User: The target is the transferase hexapeptide (six repeat-containing protein) from Plantibacter.

Target sequence: MARVYEEIEGRTGEVERYRHHPNGKGMVAARALIDPSAFIERTTFVEADADIRANAWIGAGTWIDRSAVIGEGAFIGANVHIGERCVIGRGARVGSDARLGADVQVAHGASVDRDARVADRTVVGSERPVMTEPTVRQTNRAPRRPRANGTDRFGKAA

Starting nanobody, numbered sequentially: QVQLVESGGGSVQAGGSLRLSCAASGKTSSIKTMGWFRQAPGKEREGVAALIKPGDKKYYADSVKGRFTVSLDNAKNTVYLQMNSLKPEDTALYYCAASDYFVFDLSGSEDWDYWGQGTQVTVSA

Co-folded model of the target and the binder:
């Protein structure tokens, strides 16, 4: 119980250190940059070199992969995988059970629907709900209404 | 629902080795973490080792680091515990556990959703 960090052996045998983030108790890599105001639920984990900005909210059972950037005020639902090097824009919303591949960019204020499967290197370019088929999206529309859900109703909340 | 079945327990002399197996069946696609706990008579149940499936992340209790290795056969949904350099204090009933969540420490059992029946390991001096 006095342990500040856990040593975890990774895929290549490399030992990395993780600690519980005070706001929400999610497990975060020692090398991740996590704003103190960000909320990370206890059963979620954040990999090395990820950058979690102020007031981001990350739900339960979610995996934030290496070098991903979660923008200020972004909302990530439950049971989400944010792939390596993804950039989630300020105020963007990613619905529960979504899976984003590597190098995905989600524009400021844009939304990714629950259960979405977003291919590697896709740009999600609008504040509108994501359509089911495109691999690239344009960002030239303003949002008509942001998603109102601030609670985790879509995932496996413990 | 998920069912966990342990095997491989038995008796061995100190310094010996055993390999435990835990086969998962049922709705196994939801499982994110699998692990091993143990309980000696009169003691609290304690975590031993765990494996987080995505990323193949492994972690161990301090008392077993360097001696025990956890591994996974994804195709069979079977987690193993290779126990080397066994000591009498490793004597316990060993339980397989699994969770639908990422579980990153061994101090609490409430985050583990599924449990096996246990397999006995006895290490003689």

The structures and binding outcomes here are all predictions, with no affinity measurements behind them.

The first variant makes L106→R and S107→H in CDR3, where neither residue steadily touches the target. Assess whether this damages binding.

Advisor: It doesn't; predicted binding improves, and this becomes the parent sequence. Neither new residue makes a lasting contact, but binder Y101 gains packing on target A60, and binder F102 forms a backbone-to-backbone hydrogen bond with target T43. The pair may help indirectly by settling the loop.

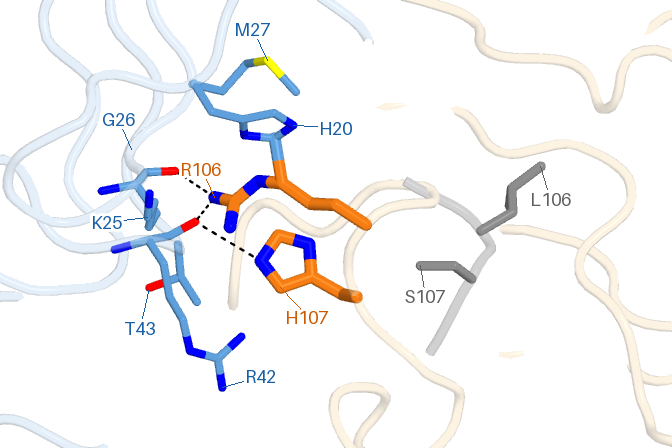
L106→R and S107→H near target H20, R42 and T43, with the old binder overlaid on the new pose, old side chains gray, new ones orange and target residues blue. Here and below, any dashes link polar atoms that lie close in one sampled model; the text follows the consensus of the predictions, so the two can differ.

User: Next come D56→E and Y59→K in CDR2, with F102→I and D105→F in CDR3. D56 rests against target R11, Y59 grazes E7, F102 bonds to T43 and packs on F45, G61, T62 and W63, and D105 has no steady partner. Does affinity beat the parent's?

Advisor: No, predicted affinity is far poorer. E56 still meets target R11, K59 forms a salt bridge with E6, and F105 finds no partner. I102 keeps only target F45, suggesting that a branched side chain cannot cover the ring's patch, though four edits share the blame.

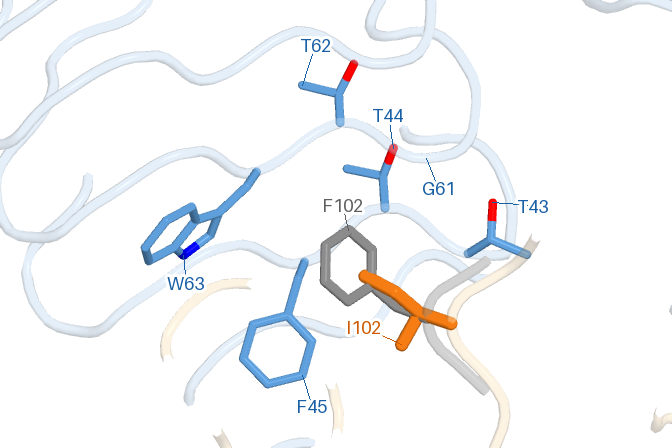
F102→I beside target T43, F45 and W63.

User: Say whether K27→S with F102→K raises binding. K27, in CDR1, has no regular contact, while F102 covers the target patch around F45 and W63.

Advisor: It doesn't; it lowers predicted binding. S27 stays free, and K102 reaches target F45 and W63 but loses T43, G61 and T62. Binder K32 and P54 also lose their holds on target N79 and W63. A flexible, charged chain probably suits this aromatic patch poorly.

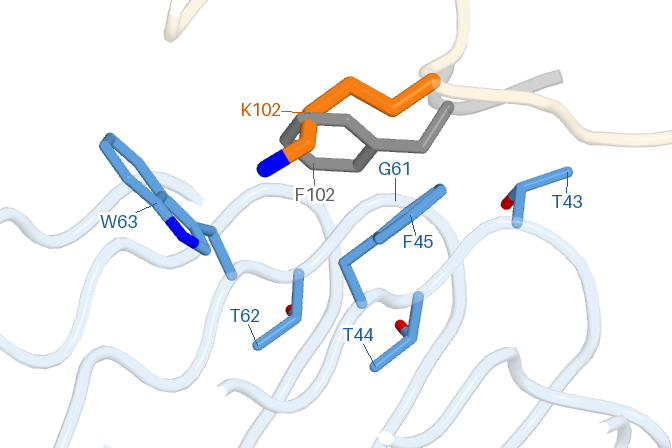
F102→K beside target F45, G61 and W63.

User: Could D56→N alone boost binding? This CDR2 aspartate lies against target R11.

Advisor: Yes, it is predicted to, and N56 joins the parent sequence. The neutral amide packs on R11 as the acid does, so the contacts leave the gain unexplained.

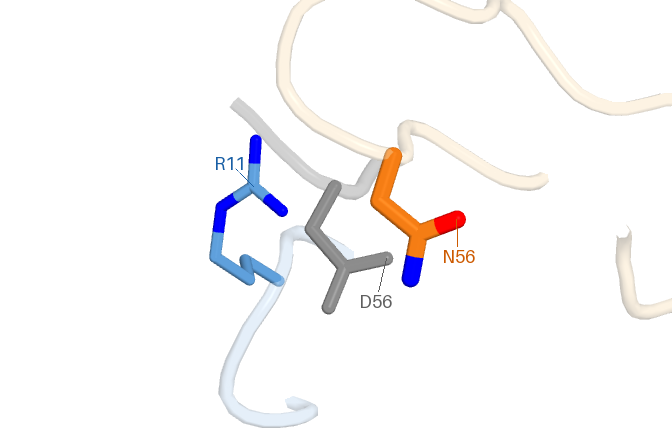
D56→N next to target R11.

User: In CDR3, Y101 packs on target T43, A60 and G61. Assess whether Y101→F damages binding.

Advisor: It does; modelled binding suffers badly. F101 keeps T43 and G61 but loses A60, the pose shifts, and binder N56 leaves target R11. The hydroxyl may help position the loop in this parent sequence.

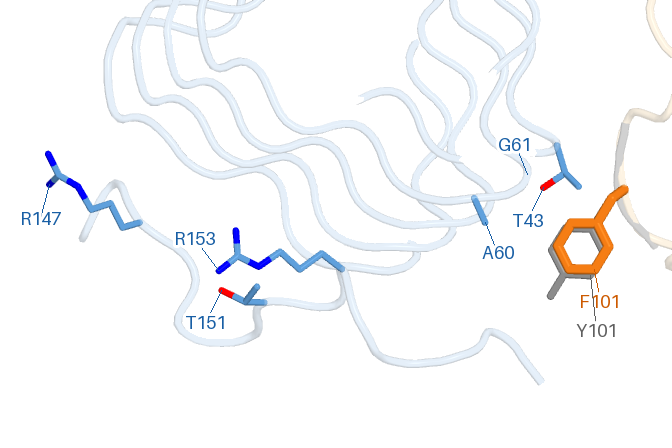
Y101→F near target T43, A60 and G61.

User: Does G108→S, at a CDR3 position with no stable target contact, give better affinity?

Advisor: No, computed affinity is poorer. Serine adds no contact, so the cause is unclear; the loop may need glycine's backbone freedom.

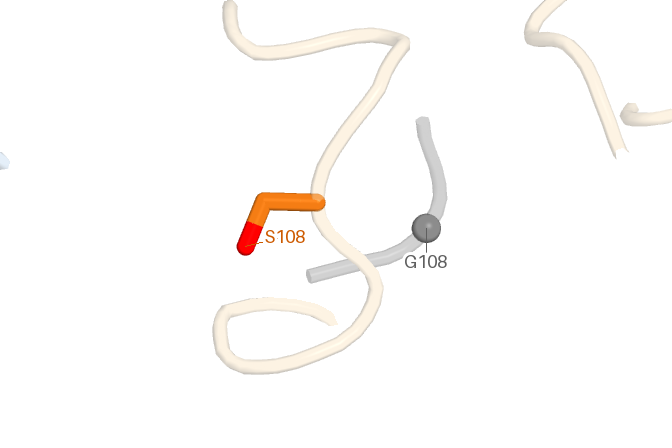
G108→S, with no target residue close enough to draw.

User: Say whether K58→R, Y59→F, Y101→E and D111→E together raise binding. In CDR2, K58 bonds backbone to backbone with target E9, and Y59 brushes E7 and I8. In CDR3, Y101 sits on T43, A60 and G61, and D111 forms a salt bridge with R42.

Advisor: They don't; predicted binding falls. R58 adds a salt bridge to target E9 and a hydrogen bond to G10's backbone, F59 packs on I8, and E111 keeps R42. But E101 only skims T43, the pose moves, and binder F102 loses target T43, F45 and T62. Those losses plausibly outweigh the CDR2 gains.

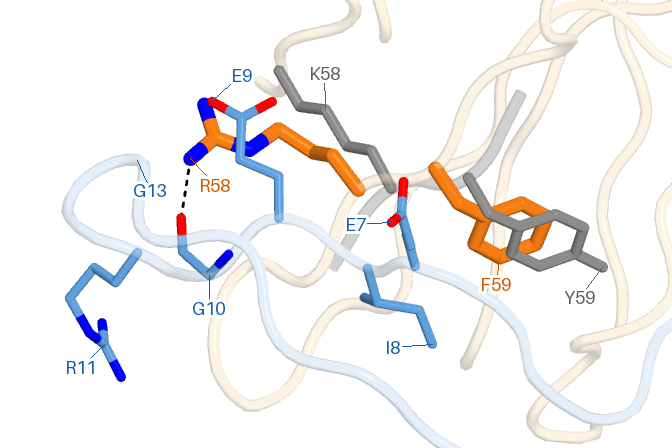
K58→R and Y59→F along target E7 to R11.

User: CDR3's F104 packs on target I8, M27 and F45. Could F104→S boost binding?

Advisor: No, predicted binding drops sharply, and no reliable pose emerges. Serine is small and polar, so it probably leaves this hydrophobic patch uncovered in the current parent sequence.

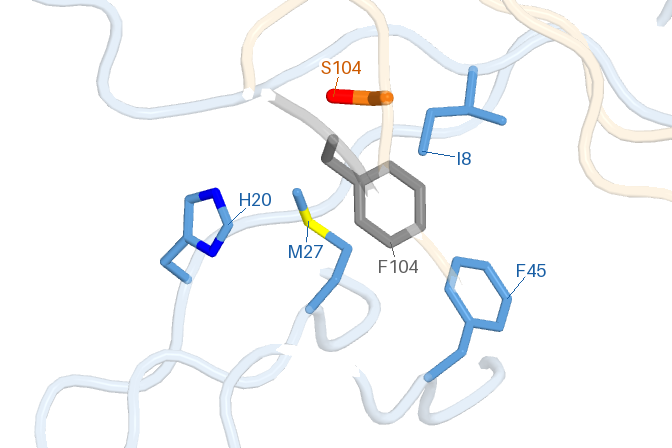
F104→S overlaid on the parent's pose, near target I8, M27 and F45.

User: Assess whether S99→Y damages binding. This CDR3 serine holds no steady target contact.

Advisor: It does; predicted binding suffers heavily. Y99 hardly reaches target T43, and binder K65 ends up near target R3, a like charge. The bulky ring may disturb the loop, but the contacts explain little of so large a loss.

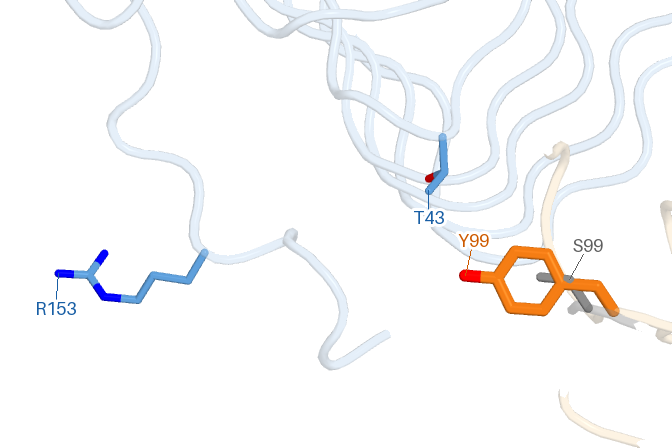
S99→Y near target T43 and R153.

User: Does D105→F by itself give better affinity? D105 has no persistent partner on the target.

Advisor: Yes, predicted affinity is better, and F105 is carried forward. It makes no steady contact either, but the pose shifts: binder I52 packs on target F45, R106 packs on H20, and H107 bonds to R42's backbone, while N56 leaves R11. The edit probably works by rearranging CDR3, a benefit not apparent in the earlier four-edit variant.

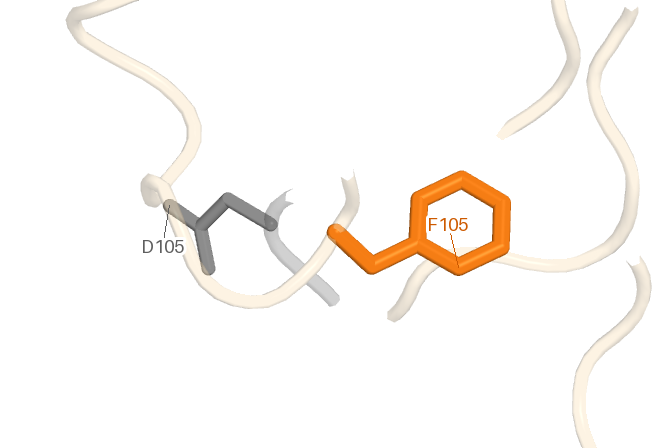
D105→F, with no target residue near enough to show.

User: F102 still bonds to target T43 and packs on F45, G61, T62 and W63. Say whether F102→P raises binding.

Advisor: It doesn't; it greatly lowers predicted binding, leaving no dependable pose. Proline lacks both an aromatic ring and a backbone NH, and it constrains the loop, so it probably disrupts packing and backbone pairing together.

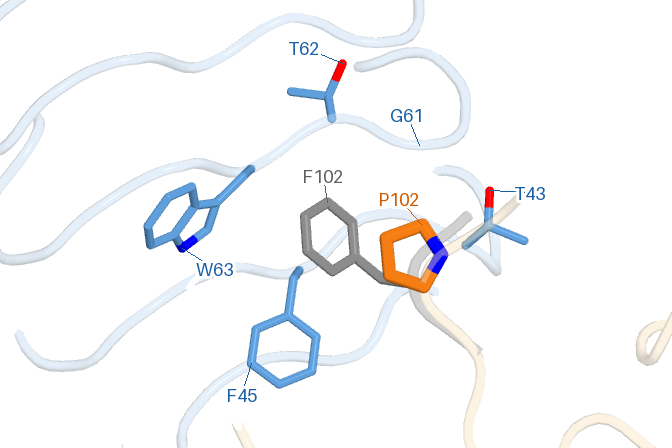
F102→P with target T43, F45 and W63.

User: Could Y101→L with F102→Y boost binding? The two original rings span target T43, F45 and A60 through W63.

Advisor: No, predicted binding stays about level, and the parent sequence stands. L101 touches only T43. Y102 loses the backbone bond but keeps all four packing partners, and binder I52 gains target W63. An aromatic ring at 102 seems to preserve the fit.

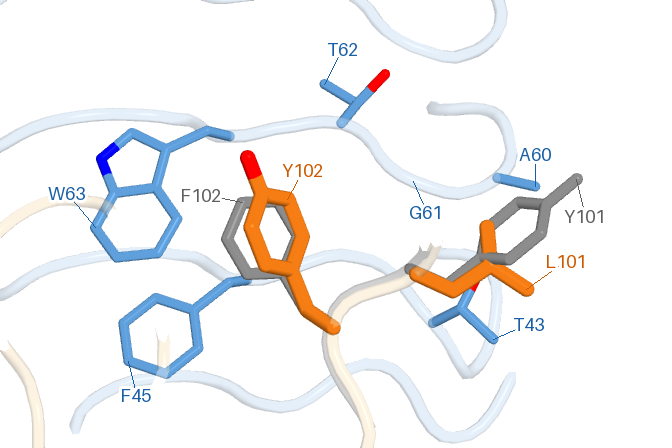
Y101→L and F102→Y against target T43, F45, A60 and W63.

User: Assess whether F102→I with D111→E damages binding. F102 occupies its usual patch, and D111 pairs with target R42.

Advisor: It does; computed binding suffers severely. E111 keeps the salt bridge, but I102 again holds only target F45, and the contacts that binder I52, R106 and H107 gained with F105 disappear. The missing ring is the likelier cause, though it is not isolated.

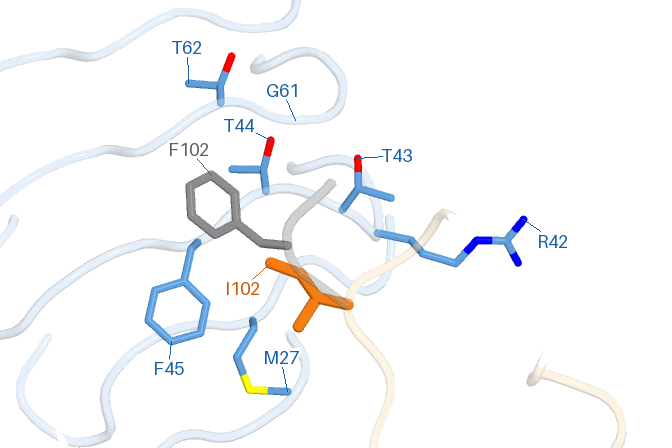
F102→I near target T43, F45 and G61.

User: Now take I52→F in CDR2 with D100→R, Y101→F and F104→S in CDR3. I52 touches target F45, D100 has no steady partner, Y101 covers T43, A60 and G61, and F104 covers I8, M27 and F45. Is affinity better than the parent's?

Advisor: Yes, predicted affinity is better, and all four edits are kept. F52 packs on target M27 and F45, S104 hydrogen-bonds to E6, F101 retains T43 and G61, and R100 stays free. Y101→F and F104→S each do badly alone in an earlier parent, so context matters. F52 may take over the hydrophobic role of F104, though no single edit can be credited.

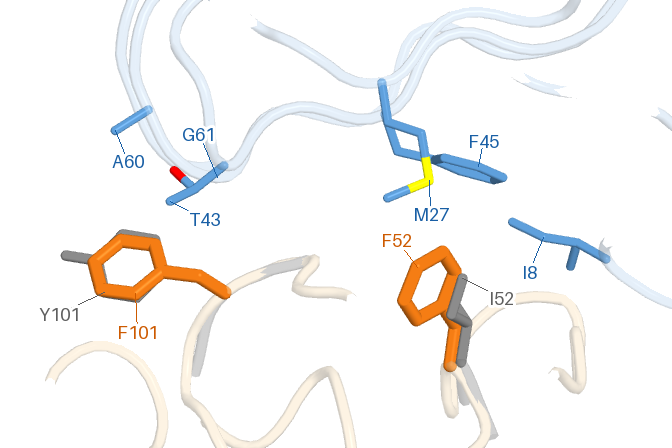
I52→F and Y101→F near target M27, T43, F45 and G61.

User: Say whether N56→D with F102→L raises binding. N56 lightly brushes target E9, G10 and R11, while F102 holds T43, F45, G61, T62 and W63.

Advisor: It doesn't; predicted binding is far lower. D56 gains a salt bridge with target R11, but L102 keeps only F45 and W63. Leucine probably cannot replace the flat ring, and undoing the helpful D56→N edit may contribute.

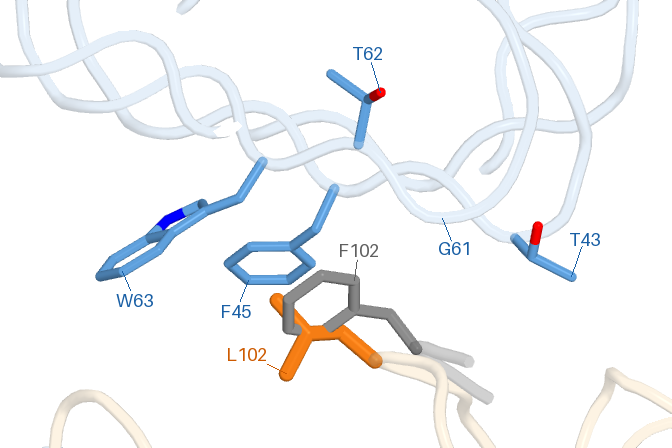
F102→L beside target T43, F45 and W63.

User: Which design is best overall, and what does this target want from a binder?

Advisor: The best is the variant that introduces F52, R100, F101 and S104. It has a confidently modelled interface and is predicted to bind far better than the start.

Final sequence: QVQLVESGGGSVQAGGSLRLSCAASGKTSSIKTMGWFRQAPGKEREGVAALFKPGNKKYYADSVKGRFTVSLDNAKNTVYLQMNSLKPEDTALYYCAASRFFVSFRHGSEDWDYWGQGTQVTVSA

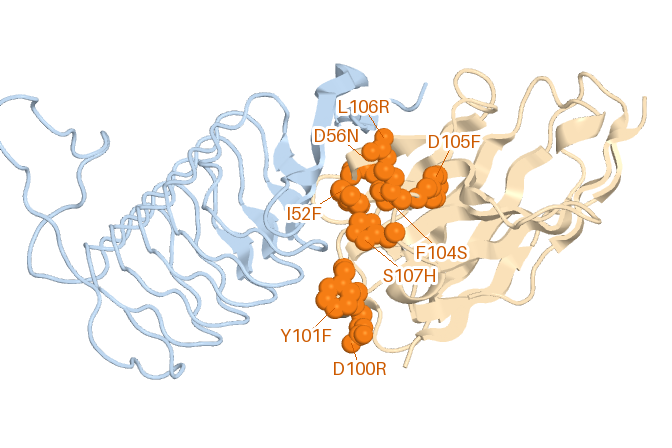
The final complex, with the target pale blue, the binder pale orange and side chains that differ from the start as orange spheres.

The predictions favor an aromatic ring at binder 102, covering target F45, G61, T62 and W63, with a ring at 101 beside T43. They also favor a phenylalanine over target M27 and F45, supplied from either 104 or 52.

Around that core, the favored design pairs binder K57 with target E47, D62 with R3, K65 with E7, R106 with E6 and D111 with R42, while K58 bonds to E9 through its backbone. The predictions also prefer N56, F105 and G108, despite little direct contact.

They disfavor proline, lysine or aliphatic residues at 102, tyrosine at 99, and removing the ring at 104 with nothing to replace it. Added salt bridges do not rescue variants that lose the central packing.